# Designing a minibinder against an M17 peptidase N-terminal domain

The target was an M17 family peptidase N-terminal domain-containing protein from Nitrobacteraceae.

Target sequence: SQAARGTLVVFSDDALKLGKATTKALGAAAALVERAAAASKFKGKTGATLDILAPEGVKVDRLLVIGTGKAEEIKETDLLKFGGVLAGKIGSSADTVTVIAELPSAEMTAEQAASVASGMLLRAYKFDRYKTKKKDDEEKRGTVN

Starting binder sequence: SLFARFMRAASRLFRQYKGERDENGRKLHEDPGNEEANRRLTKAVVTFVRLAAREAIRILGINSATELLNTLIVAIRELLAAQ

Computed backbone of the complex, before any changes:
Amino acid sequence: SQAARGTLVVFSDDALKLGKATTKALGAAAALVERAAAASKFKGKTGATLDILAPEGVKVDRLLVIGTGKAEEIKETDLLKFGGVLAGKIGSSADTVTVIAELPSAEMTAEQAASVASGMLLRAYKFDRYKTKKKDDEEKRGTVN
Amino acid sequence: SLFARFMRAASRLFRQYKGERDENGRKLHEDPGNEEANRRLTKAVVTFVRLAAREAIRILGINSATELLNTLIVAIRELLAAQ
Repeated sequence: SQAARGTLVVFSDDALKLGKATTKALGAAAALVERAAAASKFKGKTGATLDILAPEGVKVDRLLVIGTGKAEEIKETDLLKFGGVLAGKIGSSADTVTVIAELPSAEMTAEQAASVASGMLLRAYKFDRYKTKKKDDEEKRGTVN
Repeated sequence: SLFARFMRAASRLFRQYKGERDENGRKLHEDPGNEEANRRLTKAVVTFVRLAAREAIRILGINSATELLNTLIVAIRELLAAQ
């Protein structure tokens, strides 16, 4: 069975390779990833995203693919970046988010999963500071053009 | 639950860091160009989340990285919604 409704998040390297469990979970939708990547020129570069709405073959509203770059070169700072990218893409939506914690070469270790989660939290702290100030400025209607 | 209590402690630690000040009374985190402050924040968050992950595994009997990551994501989203 597939993830619950909402957003399913998976990882692809820069050769568009998916992990073994990821491919199995996607079933027919794995081929859709290749086609959508070609159409949108997604190359799996570190932190790039491919956002597929209403994907055929998997029972979710949205399939989000995060590029890892070369699988053998993934560092902790990359994992923090993936968490930040994830946070930016899901925002404050009420939708359920399910991530398959598998990098293209292997399932994440517990520490790698924690690094992705850390990136989410770091993004929220850093971005919340700037976002809060921007909202205050927007309330002023201060733009004169 | 013990996990929820742990995440509330995380929230308090994170808020304390946001309130941390240098010797001149300026908040460290409000200088986005301060590489040392950013490095300290990153290290603190990574260390804390790793501890939270270990506790989640132990307390909830988590058997996979997918279950772990999604548990942490839910906790983080709840933490941020409570702020």

Every statement about binding here rests on a computed assessment of a predicted structure, and nothing was measured.

## The binder's third helix and the loop after its first

The first round made the swap L68->A in helix 3 of the binder, where leucine had rested against target A110. Predicted affinity was lower, and the starting design was retained. Alanine kept no steady contact with the target, although binder Y17 now reached target Y125. Facing a residue as small as A110, the binder probably needed the longer side chain to fill the space.

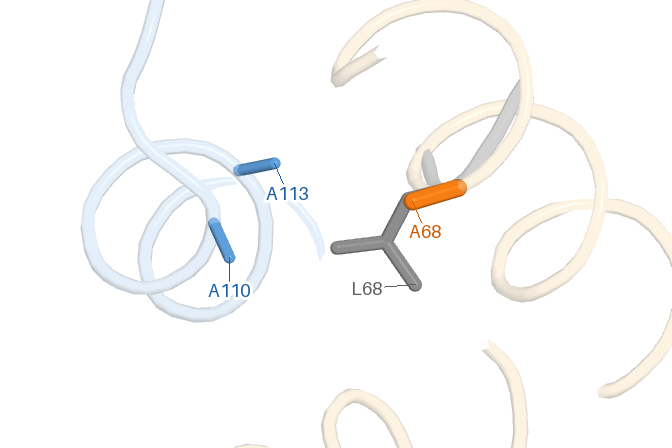
The L68->A swap beside target A110 and A113, with the old side chain gray, the new one orange and target residues blue. Each close-up shows one of several predicted models, with close polar atoms joined by dashes; the text goes by what most predictions agree on, which may be fewer bonds.

Next came N34->D, at a binder loop position with no lasting target contact. The swap was computed to be favorable and was carried forward in the best design so far. Aspartate did not engage the target either, while binder Y17 gained packing against target Y125. The added charge may have influenced the loop, but the contacts did not explain the gain, since the same Y17 contact had appeared with L68->A.

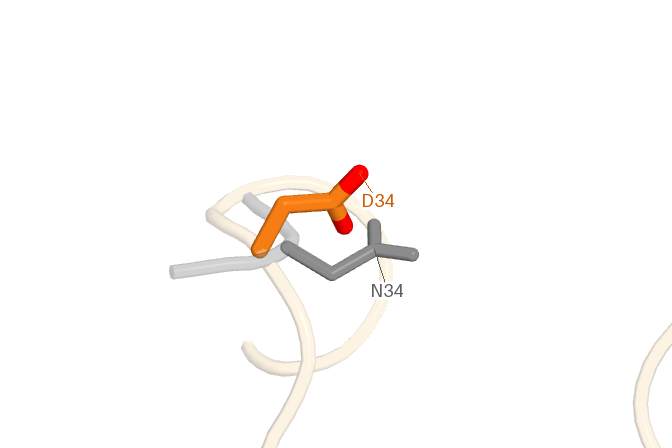
The N34->D swap, with no target residue close enough to draw.

Y17->W enlarged the helix 1 ring that lay against target Y125. Predicted affinity was essentially unchanged, so the tyrosine stayed. Tryptophan packed on the same partner, suggesting that either large aromatic side chain could supply the contact.

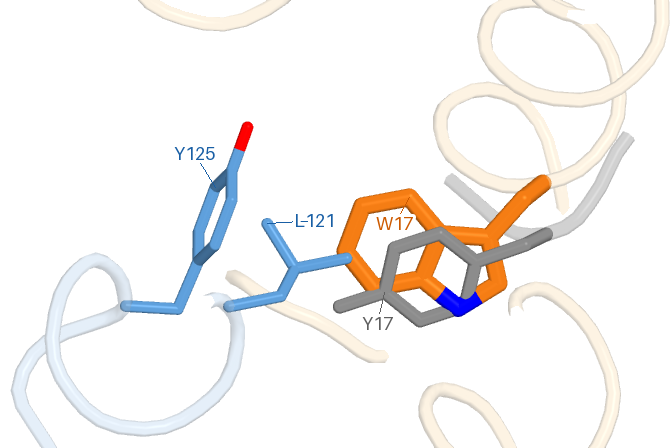
The Y17->W swap with target L121 and Y125.

In the binder's loop, P32->W replaced a proline that touched target R129. This was computed to be unfavorable and was dropped. Tryptophan found no steady partner, and binder H29, V49 and I76 lost their respective contacts with target Y125, A117 and L121, while binder R77 gained one with target I90. Such scattered changes suggested that the bulky ring had disturbed how the binder sat.

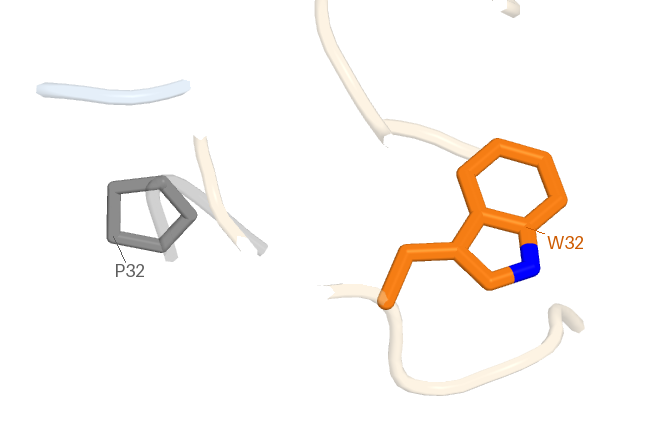
The P32->W swap, with the old binder laid onto the new pose and no target residue near enough to show.

## The target's central helix and neighboring strand

The swap V49->I lengthened a side chain in binder helix 2 that packed against target A114, A117 and S118. It made no appreciable difference to predicted affinity and was not adopted. Isoleucine kept A114 and S118 but exchanged A117 for L121. This patch of small target residues apparently accommodated either branched hydrophobic side chain.

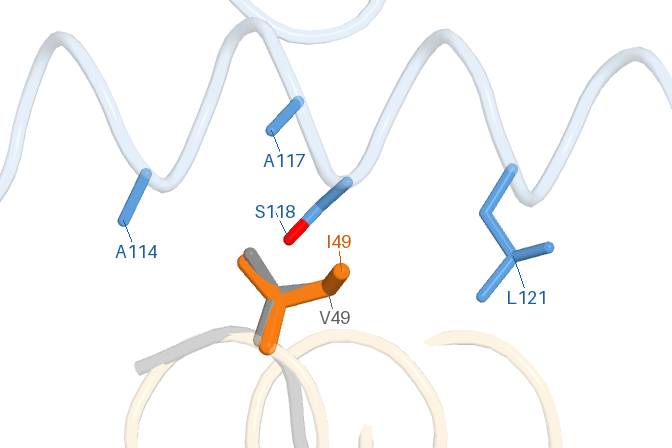
The V49->I swap among target A114, A117, S118 and L121.

N70->L altered a helix 3 asparagine that lay against target T98 and hydrogen bonded to the backbone of V99, on a target strand. The computed effect was neutral, and asparagine remained. Leucine still touched T98 but could not form the hydrogen bond, and binder I73 lost contact with V99. New packing of binder L72 on target A114, and a hydrogen bond from binder R77 to the target G91 backbone, may have compensated.

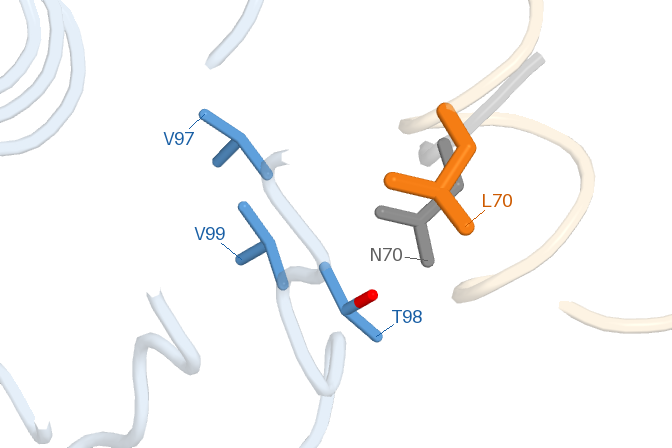
The N70->L swap next to target V97, T98 and V99.

Farther along helix 3, R77->Q replaced an arginine that donated a hydrogen bond to the backbone of target S93. Predicted affinity stayed about level, leaving the best design so far as it was. The shorter, uncharged glutamine only grazed target I90. The bond to this target loop probably contributed little, perhaps because water could satisfy the same groups.

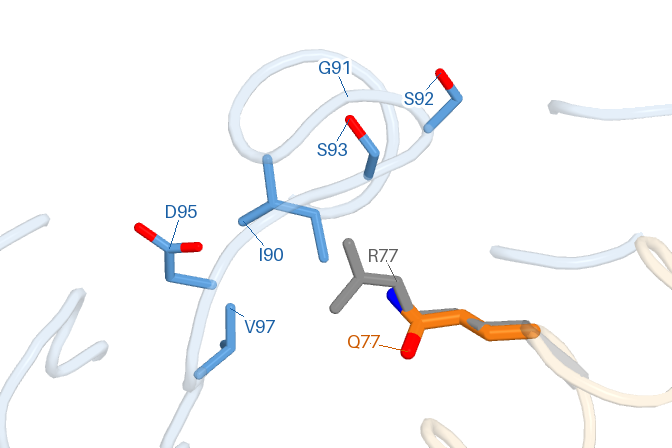
The R77->Q swap near target I90, G91, S92, S93, D95 and V97.

N70->F returned to the asparagine that contacted target T98 and the V99 backbone. Again predicted affinity hardly moved, and the swap was set aside. Phenylalanine packed on target T96 instead, and binder L80 picked up target Y125. Taken with the leucine result, this implied that the hydrogen bond was replaceable, but that a hydrophobic side chain brought no net benefit.

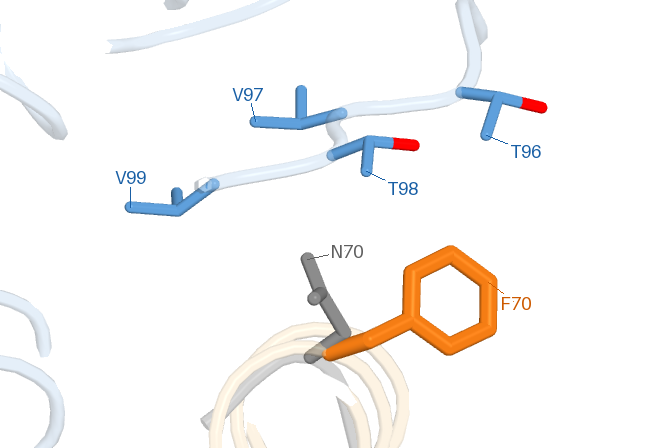
The N70->F swap along target T96, V97, T98 and V99.

## Around target Y125 and R129

P32->A put a small residue in place of the loop proline that touched target R129. The swap was computed to be neutral and was not kept. Alanine made no steady target contact, so the proline's packing appeared dispensable. The earlier penalty for tryptophan was therefore more plausibly due to its bulk than to the loss of proline.

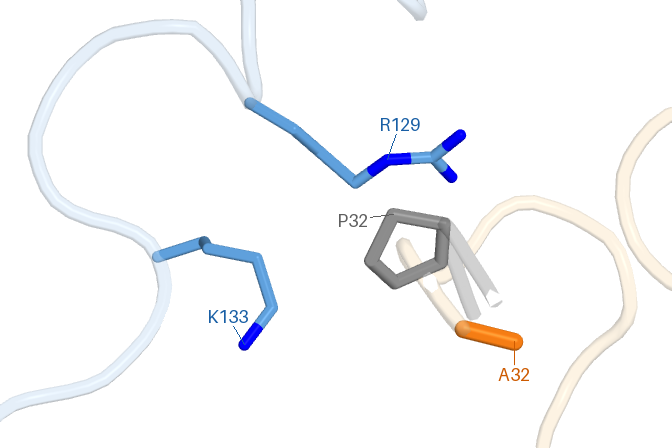
The P32->A swap with target R129 and K133.

With Y17->H, the binder tyrosine lying against target Y125 became a smaller, more polar ring. Predicted affinity fell, and tyrosine was retained. Histidine did not hold the contact; binder H29 also left Y125 and binder L80 left target L121, although binder R77 gained target I90. Since tryptophan had been tolerated, this arrangement probably depended on a broad, largely nonpolar ring at position 17.

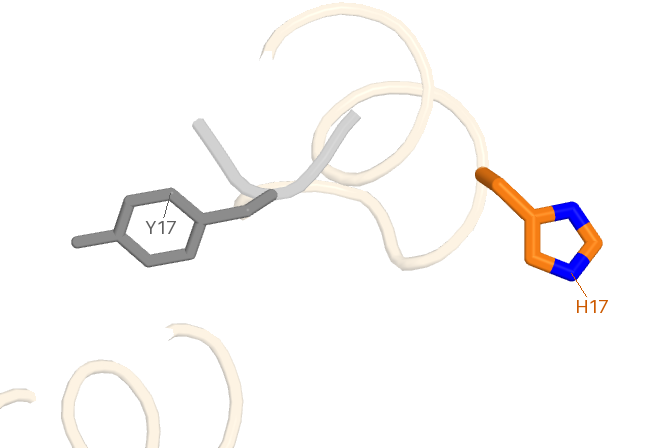
The Y17->H swap, with the old binder superposed on the new pose and no target residue close enough to draw.

The following round introduced a negative charge into binder helix 2 through N38->D, where asparagine had no consistent target partner. Predicted affinity was much the same, and the swap went no further. Aspartate merely brushed target K134. Although the charges were complementary, such a glancing approach was unlikely to act as a firm salt bridge.

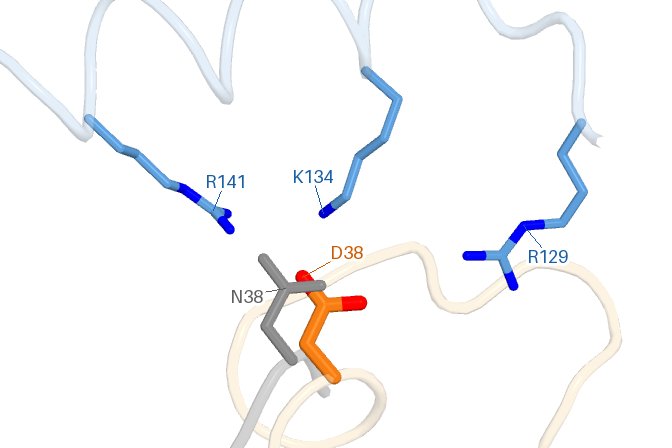
The N38->D swap near target R129, K134 and R141.

## The target surface around L121

F48->V shortened the helix 2 residue that packed against target L121. The change was computed to be unfavorable and was discarded. Valine no longer reached the target, and binder H29, V49 and L80 lost contact with target Y125, A117 and L121, respectively. Binder I76 and R77 gained target M120 and I90, which evidently did not make up the deficit. The ring may have both covered L121 and supported the packing around it.

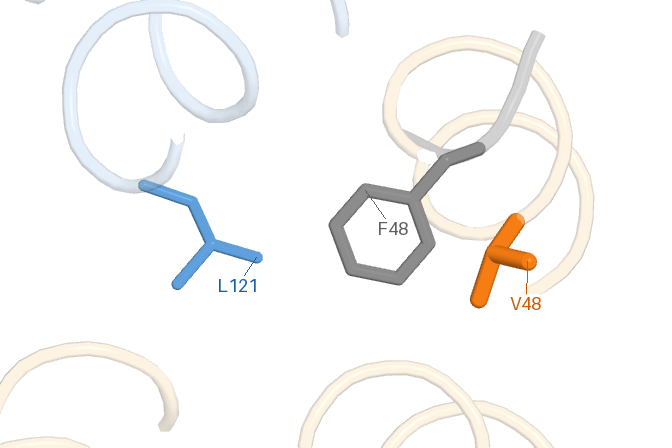
The F48->V swap opposite target L121.

F48->L tried a longer aliphatic side chain in place of the same ring on target L121. Predicted affinity was lower here too, so phenylalanine stayed. Leucine made no steady target contact, and binder V49 and L80 again lost A117 and L121, despite new packing of binder K18, L41 and R77 on target D128, Y125 and I90. Hydrophobicity alone thus seemed insufficient without the reach and breadth of the ring.

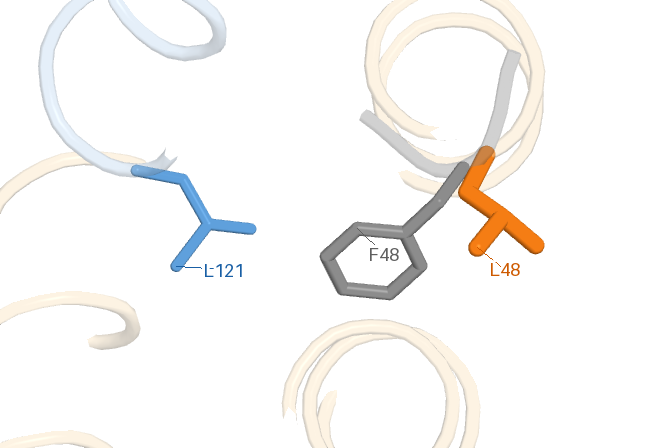
The F48->L swap opposite target L121.

Near the end of binder helix 3, L80->K replaced another residue in contact with target L121. This swap was computed to be unfavorable and was rejected. Lysine gave up L121 and only skimmed target A124, while binder R77 gained target I90. A flexible, charged side chain was probably a poor cover for this nonpolar surface.

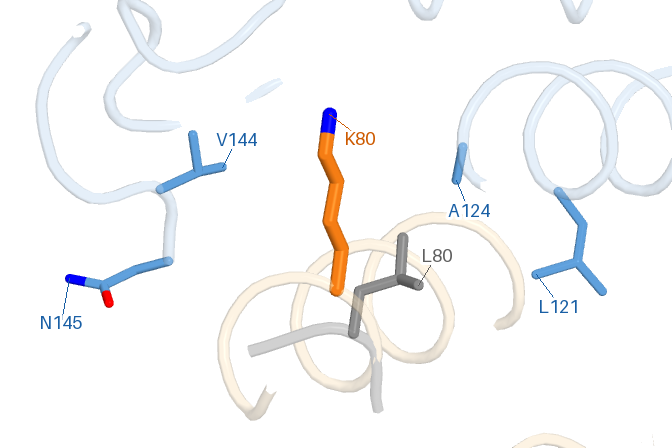
The L80->K swap with target L121, A124, V144 and N145.

## Along the target helix and its flanking loops

A65->E changed a helix 3 alanine that packed on target E107 and M108 and bonded to E107 through its backbone. Predicted affinity showed no real change, and alanine was kept. Glutamate packed on M108 and T109 but lost the hydrogen bond and brought its charge close to the like charge of E107; binder V49 also lost target A117. Solvent at this edge may have softened the repulsion.

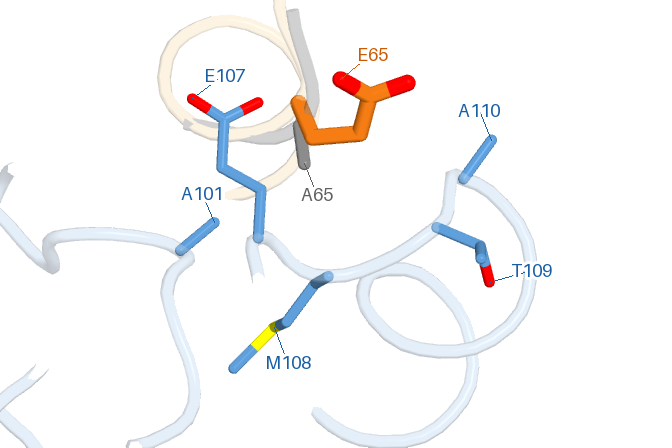
The A65->E swap beside target A101, E107, M108, T109 and A110.

The swap L72->D placed a carboxylate where binder helix 3 had presented a leucine to target A117. Predicted affinity was far lower, and the leucine was retained. Aspartate still lay against A117, whose methyl group could offer nothing to a charge stripped of water, the likely source of the penalty. Binder Y17 and H29 lost target Y125 and binder F48 lost target L121, while binder L41, I76 and R77 gained target Y125, M120 and I90.

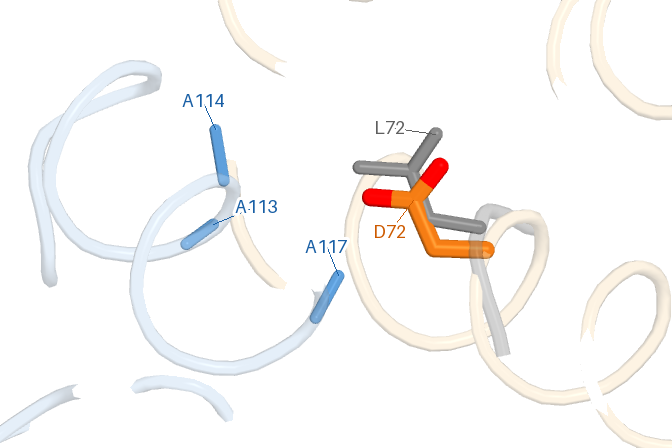
The L72->D swap facing target A113, A114 and A117.

L41->A trimmed a helix 2 leucine that packed on target L122. The computed effect was negligible, and the best design so far did not change. Alanine had no steady target contact, so this packing apparently mattered less than that of binder L68, where the same truncation had lowered predicted affinity.

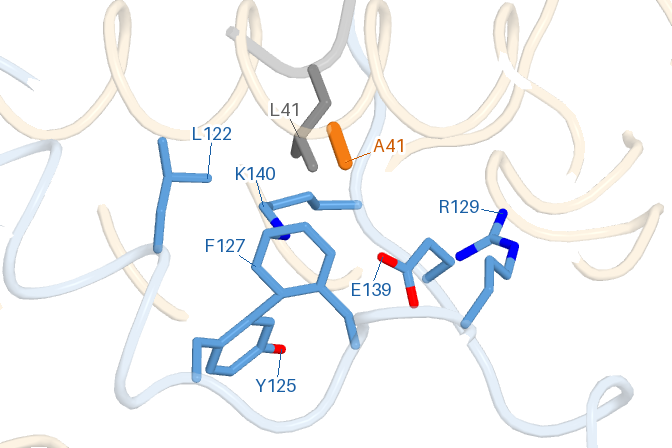
The L41->A swap near target L122, Y125, F127, R129, E139 and K140.

In binder helix 1, R21->M replaced an arginine that made no sustained contact with the target. Predicted affinity was higher, and the swap was carried forward. Methionine packed on target Y125, which binder Y17 and H29 no longer touched. Binder D22 now hydrogen bonded to Y125 and formed a salt bridge with target R129, although binder K18 also came near that positive charge. The flexible, nonpolar methionine probably suited the tyrosine ring and allowed a pose in which D22 could engage.

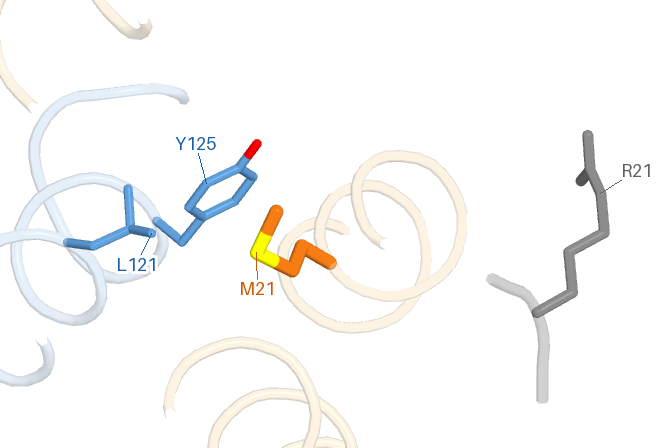
The R21->M swap with target L121 and Y125, the old binder laid onto the new pose.

## The resulting interface

The best design overall carried R21->M/N34->D. Its predicted affinity was far higher than that of the starting design, and its interface was modelled with confidence.

Final binder sequence: SLFARFMRAASRLFRQYKGEMDENGRKLHEDPGDEEANRRLTKAVVTFVRLAAREAIRILGINSATELLNTLIVAIRELLAAQ

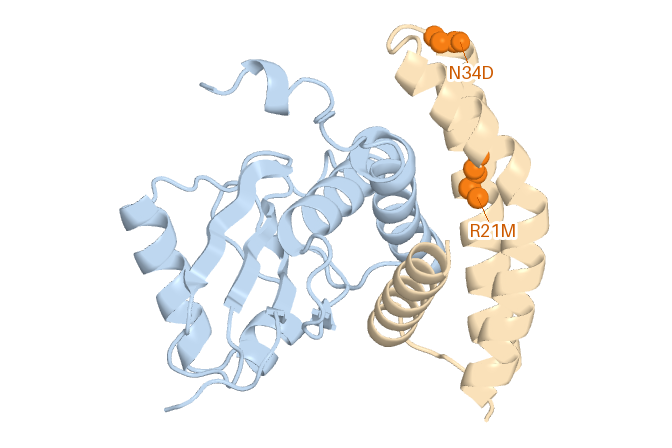
The whole final complex, with the target pale blue, the binder pale orange and the side chains that differ from the start as orange spheres.

The predictions favored close nonpolar coverage of the target helix running from A110 to Y125. Binder position 68 needed a side chain with leucine's reach over target A110, and position 72 a hydrophobic one against A117. Target L121 was best served by phenylalanine at binder position 48 and leucine at 80. Binder V45, L69, I73 and I76 also packed on this helix, but were never varied.

Around target Y125, the predictions favored methionine at binder position 21, accompanied by polar contacts from binder D22 to target Y125 and R129. Before that swap, tyrosine and tryptophan both served at position 17. Aspartate at 34 was also favored, for reasons the contacts left open. Binder positions 38, 41, 49, 65, 70 and 77 tolerated the replacements tried without a predicted gain.

The changes to avoid were a negative charge at binder position 72 above all, followed by lysine at 80, smaller side chains at 48 and 68, histidine at 17 and a bulky ring at loop position 32.